# A nanobody against a helix and loop of a bacteriocin immunity protein

A leucine on one helix of the target, a bacteriocin immunity protein from Companilactobacillus, sat surrounded by side chains from the nanobody's CDR1 and CDR2. The structures and outcomes described here were all computed, and none reflects a measured affinity.

Target sequence: MGENLKTETFQIIDAMYNQLHNEKRDQQILNILLKAGAALNKNVPPQIVATKTVNGFSLYILTHSNEIFGSKISQEISELTRISRVAGYQWSSTGLGDLRIQFE

Starting nanobody: QLQLVESGGGLVQAGGSMRLSCAASGTEYVDLMGWHRQAPGKQRELVAKILDGVTLYDDSVKGRFTISRDNTKNTVYLQMNSLKVEDTAVYYCAARSAFYSPDYYWGQGTQVTVSS

Structure prediction before any mutation:
Amino acid sequence: MGENLKTETFQIIDAMYNQLHNEKRDQQILNILLKAGAALNKNVPPQIVATKTVNGFSLYILTHSNEIFGSKISQEISELTRISRVAGYQWSSTGLGDLRIQFE
Amino acid sequence: QLQLVESGGGLVQAGGSMRLSCAASGTEYVDLMGWHRQAPGKQRELVAKILDGVTLYDDSVKGRFTISRDNTKNTVYLQMNSLKVEDTAVYYCAARSAFYSPDYYWGQGTQVTVSS
């Protein structure tokens, strides 16, 4: 479960990074993905990485309303949302209590 | 095509509360929803937006207004507390596809009048 989910999450993040880098997007959005990859390398659970990545994109879009990302990025965000909801991580002992952490 | 149907506006005394609702219907899916307002003689300005549980507020309403969304009804709400005369405006529901278009769909607007 964890290794397959970690690999799946990394593949999605890597694909998003390569596309947005090739499109010469702002470093702010690229940094969200670089931090997500680094977190996976440090064995942060993929559900948490997915949650933080989706939240980062949502905030970026809310503050950059003229920028659009297209269907492939939209699909990849949907897959990260699914990953964020996959059971198998309990973190109530960390004091947070919800796998979908808001960064506001 | 998308229709936005607003409700909940009206007259309220300063210090009071009011809740606006906006239901989206139609064939086009939208995931970013929000509220803007336009006071007489002023430009339309952002009040609040929500995308995937993440919210953004104008500084003038932080701590007093709360945006929320019921995804099962595709409906966005604006809870307005501690209302001030300065909040008097036509409030517009807005929605768009976050990833495909920068262009908003707009509701017809609902008048909110805050009396002192």

With each chain numbered sequentially, rather than by an antibody scheme, that leucine was target L62. Binder L32, K49, L51, V54 and L56 gathered around it, while CDR3 ran from target I61 along the following loop to the next helix. Each variant carried one mutation of the working design, the best sequence up to that point.

## The helix face and the adjoining loop

Binder L51->Y, in CDR2, was predicted to be severely damaging. The leucine had rested against target S58, I61 and L62, and with tyrosine the nanobody could not be placed reliably. A long, rigid phenol probably fitted poorly against this stretch of helix.

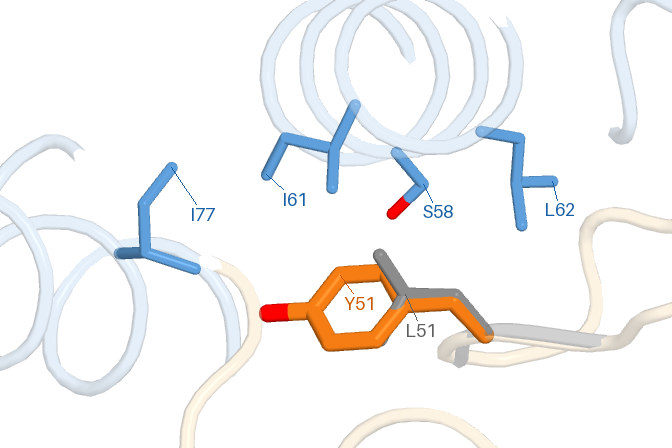
Binder L51->Y overlaid on the earlier pose, with the old side chain gray, the new one orange, and target S58, I61, L62 and I77 blue. Throughout, dashed lines are the polar contacts of just the one model drawn; the text follows the consensus of the predictions, so the two can differ.

In CDR3, R96->N was also predicted to do great damage. Arginine had hydrogen-bonded to the backbone of target S65, whereas the asparagine variant had no dependable binding mode. Asparagine can donate hydrogen bonds too, but was presumably too short to reach.

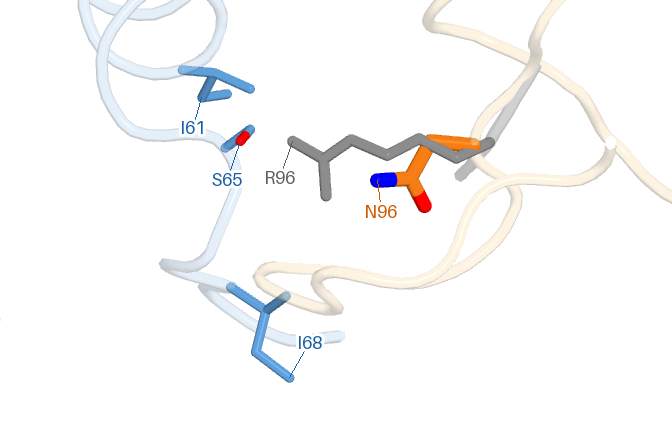
Binder R96->N superposed on the earlier pose, beside target I61, S65 and I68.

The prediction for binder Y100->L was advantageous. Tyrosine had lain against target G70, S71 and S74; leucine kept G70 and S71, and binder D52 gained a contact with target V54. The smaller side chain may have let the nanobody settle a little differently. This variant became the working design.

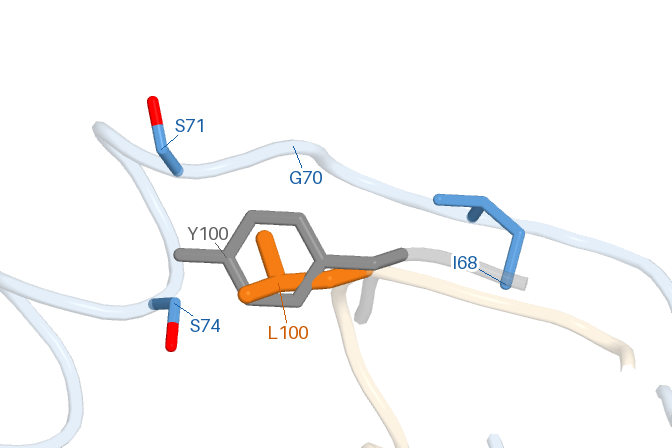
Binder Y100->L with target I68, G70, S71 and S74.

Repeated with L100 in place, binder R96->N was again predicted to be severely damaging. Replacing the arginine that bonded to the target S65 backbone once more left the complex poorly defined, suggesting that the link mattered in both backgrounds.

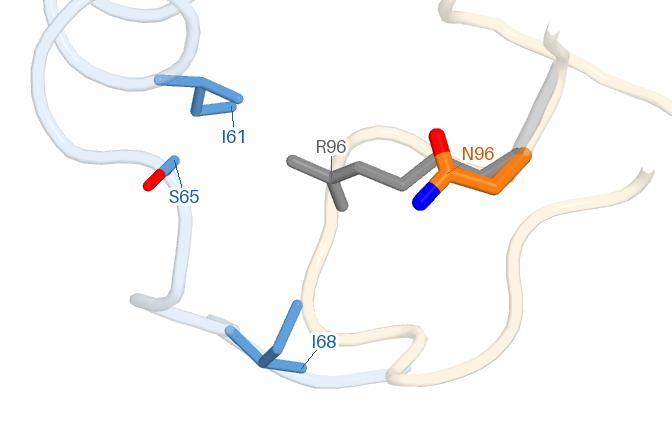
Binder R96->N overlaid on the earlier pose, with target I61, S65 and I68.

Further along CDR3, P102->F came out as highly damaging in the prediction. Proline had leaned on target I68, and no convincing arrangement emerged with phenylalanine. Proline restricts the backbone as well as offering a compact nonpolar surface, so its loss may have unsettled the loop.

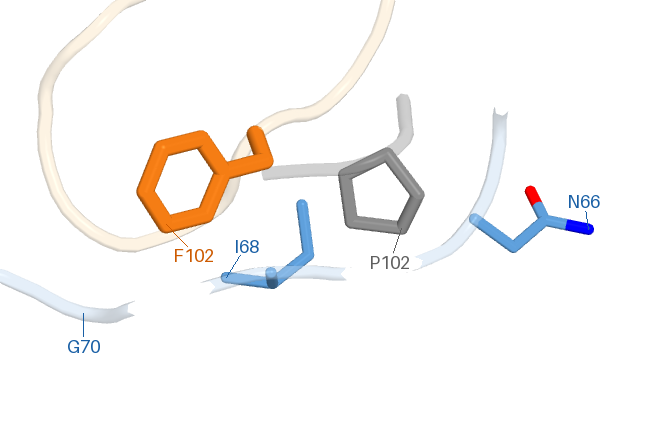
Binder P102->F laid over the earlier pose, near target N66, I68 and G70.

## CDR1 against target L62

Binder L32->V was predicted to be strongly damaging. Valine still touched target L62, as leucine had, so the contacts alone did not explain the drop. A shorter side chain, branched near the backbone, may have met it less snugly.

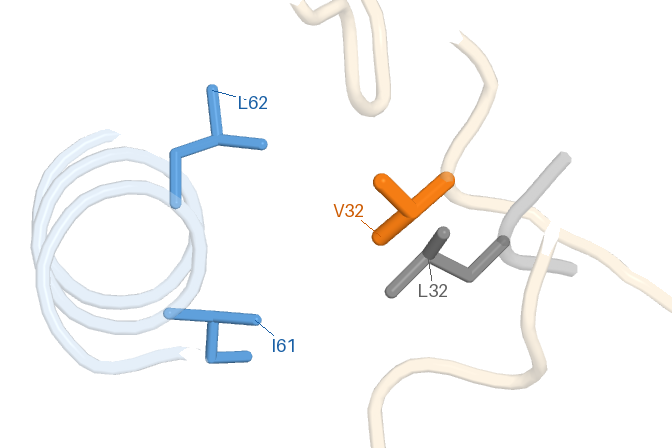
Binder L32->V beside target I61 and L62.

Enlarging the same residue, L32->F, likewise brought heavy predicted damage. Phenylalanine also kept the contact with target L62. With both a smaller and a larger hydrophobe faring badly, shape seemed to count for more than nonpolar character alone.

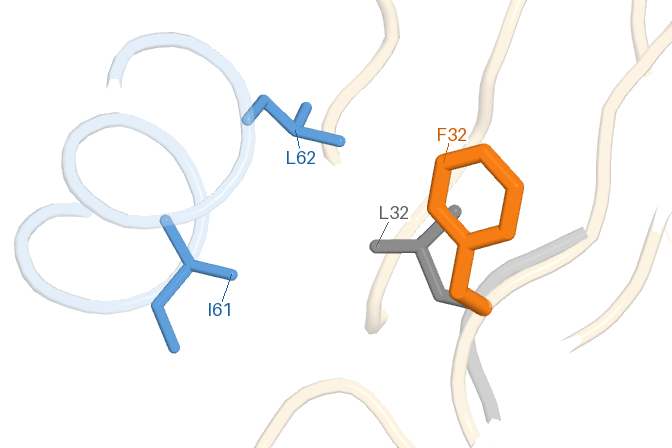
Binder L32->F beside target I61 and L62.

## CDR2 and the target helices

Binder D52->K was predicted to be advantageous and joined L100 in the working design. Aspartate had touched only target V54, while lysine reached target I77 as well. Removing a carboxylate from beside nonpolar residues may have helped, and lysine's methylene chain offered them a more compatible surface.

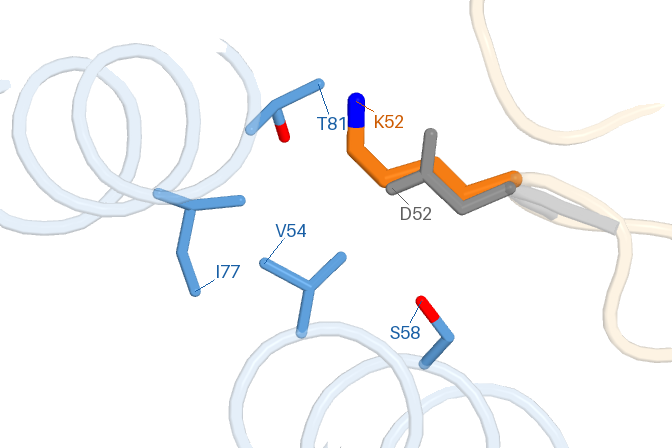
Binder D52->K with target V54, S58, I77 and T81.

Next door, L51->I was severely damaging by prediction. Leucine's packing against target S58, I61 and L62 gave way to an uncertain placement of the whole nanobody. Because the two residues are isomers, the likely cause was the position of the branch rather than size.

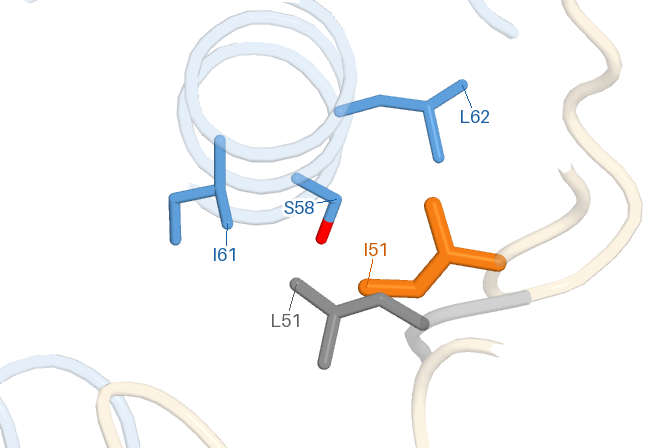
Binder L51->I with target S58, I61 and L62.

The calculation also found binder L51->F highly damaging. No reliable complex replaced the one in which leucine had met target S58, I61 and L62. Phenylalanine lacks tyrosine's hydroxyl, so polarity alone was unlikely to explain the earlier tyrosine result; the ring itself appeared to be a poor fit.

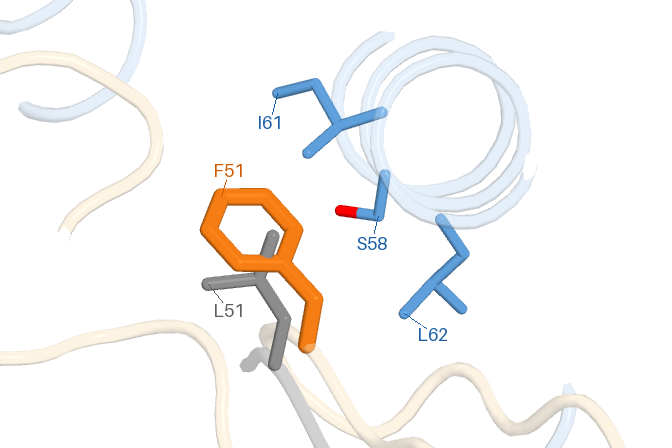
Binder L51->F with target S58, I61 and L62.

## CDR3 beside target I68

Binder S101->G was predicted to be very damaging. Serine and glycine both only grazed target I68, but over in CDR2, K52 lost its contact with target V54. Glycine's extra backbone freedom may have loosened CDR3 and shifted how the nanobody sat.

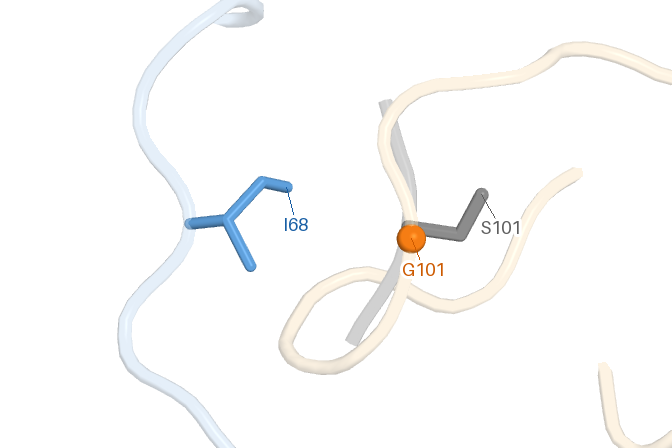
Binder S101->G next to target I68.

For binder P102->W, the predicted effect was damaging, though less so than with phenylalanine earlier. Tryptophan retained proline's contact with target I68, leaving no obvious explanation in the packing. Both aromatic replacements removed proline's backbone restraint, which remained a plausible shared cost.

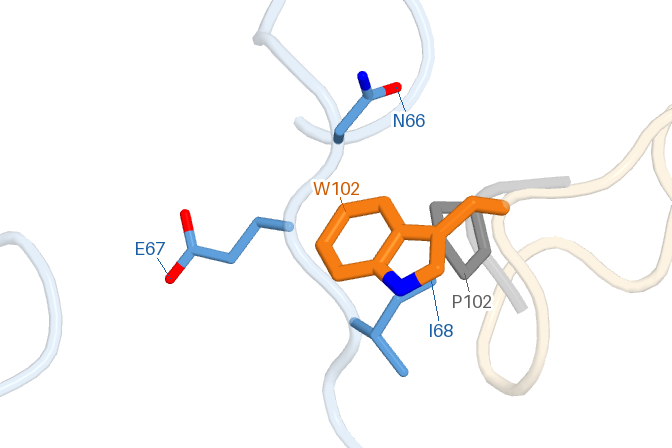
Binder P102->W with target N66, E67 and I68.

## Along the helix from target V54 to L62

Back in CDR1, L32->G was predicted to cause severe damage. Glycine had no side chain to offer target L62, and the nanobody's position became uncertain. Together with the valine and phenylalanine variants, this suggested a need for leucine's particular length and shape.

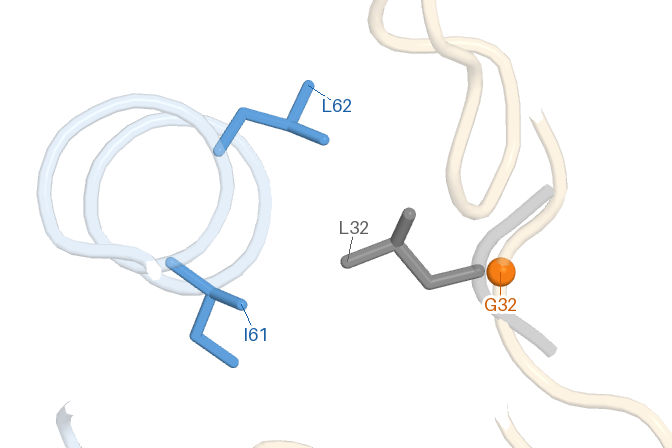
Binder L32->G superposed on the earlier pose, with target I61 and L62.

Binder K52->N emerged as advantageous in the prediction and was carried forward. Asparagine gave up lysine's contact with target I77, stayed against target V54 and formed a hydrogen bond to target S58. A neutral amide apparently suited this mixed surface, pairing with the serine without placing a charge beside the valine.

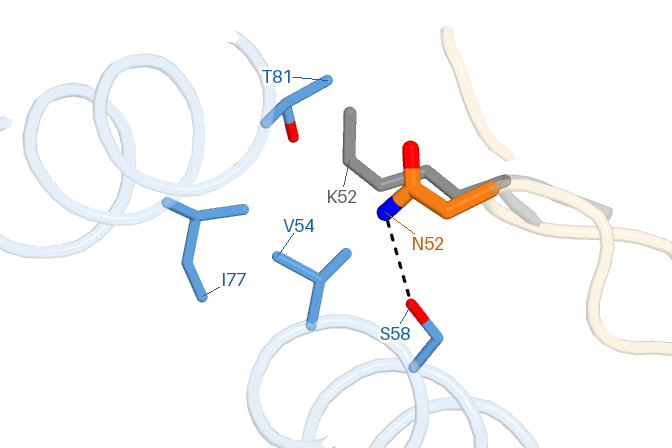
Binder K52->N with target V54, S58, I77 and T81.

In CDR3, A98->I was predicted to be strongly damaging. Both side chains touched target I61, but the surroundings changed. Binder R96 gained a hydrogen bond to the backbone of target E67, while binder F99 lost its backbone hydrogen bond with target F69. Binder L32 and L100 also came away from target L62 and G70, respectively. The added bulk probably acted as a wedge between the proteins.

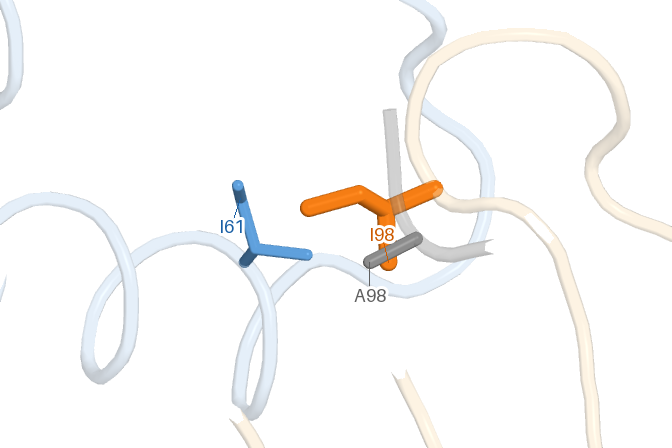
Binder A98->I beside target I61.

## The loop edge and the helix face

Binder S101->K was predicted to be tolerated, with essentially no change, so the working design kept serine. Lysine, like serine, merely brushed target I68. Room for such a different side chain supported the idea that glycine's cost had arisen in the backbone.

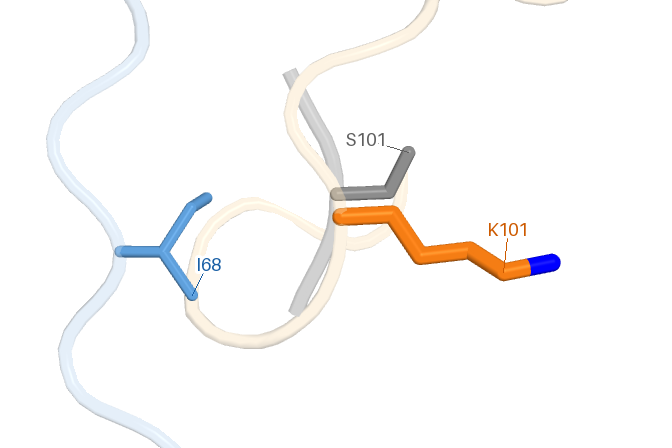
Binder S101->K next to target I68.

With binder L51->T, the prediction was severely damaging. Leucine had covered target S58, I61 and L62, whereas the threonine variant yielded no trustworthy placement. Short, polar and branched near the backbone, threonine probably could not reproduce that fit.

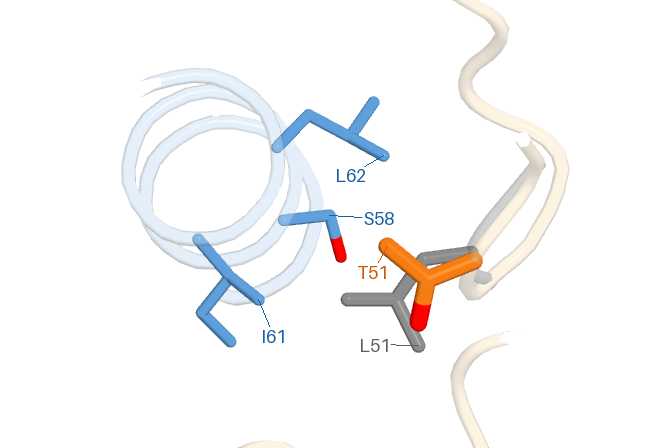
Binder L51->T with target S58, I61 and L62.

## The interface as a whole

The best design overall combined Y100->L with D52->N, the latter reached by way of lysine. It was predicted to be far better than the starting nanobody, and its interface was modelled with confidence.

Final nanobody: QLQLVESGGGLVQAGGSMRLSCAASGTEYVDLMGWHRQAPGKQRELVAKILNGVTLYDDSVKGRFTISRDNTKNTVYLQMNSLKVEDTAVYYCAARSAFLSPDYYWGQGTQVTVSS

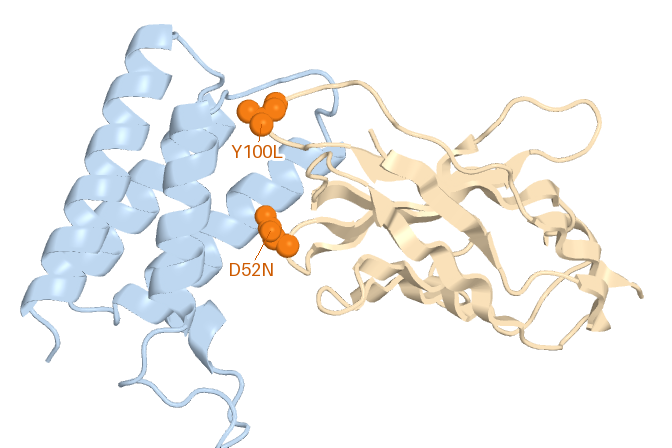
The whole final complex, with the target pale blue, the binder pale orange and the side chains that differ from the start as orange spheres.

The predictions favored a closely fitted aliphatic surface against target S58, I61 and L62, with leucine at binder positions 32 and 51 and a small alanine at 98. Around it, they preferred a neutral asparagine at 52 to bond with target S58, arginine at 96 to reach the target S65 backbone, leucine over tyrosine at 100, and proline at 102 against target I68.

Binder K49, V54 and L56 completed the packing around target L62, with K49 also bonding to its backbone. Binder F99 lay among target F57, I61, F69, I73, S74 and I77 and made backbone hydrogen bonds with target F69 and G70. These binder positions were never varied, so their importance was inferred from contacts alone.

The changes to avoid, by these predictions, were resizing or rebranching binder L32 and L51, shortening R96, enlarging A98, and placing glycine at 101 or an aromatic ring at 102. Extra hydrophobic bulk did not help where it was tried: the modelled target favored side chains of matching shape, with polar groups placed within reach of a hydrogen-bond partner.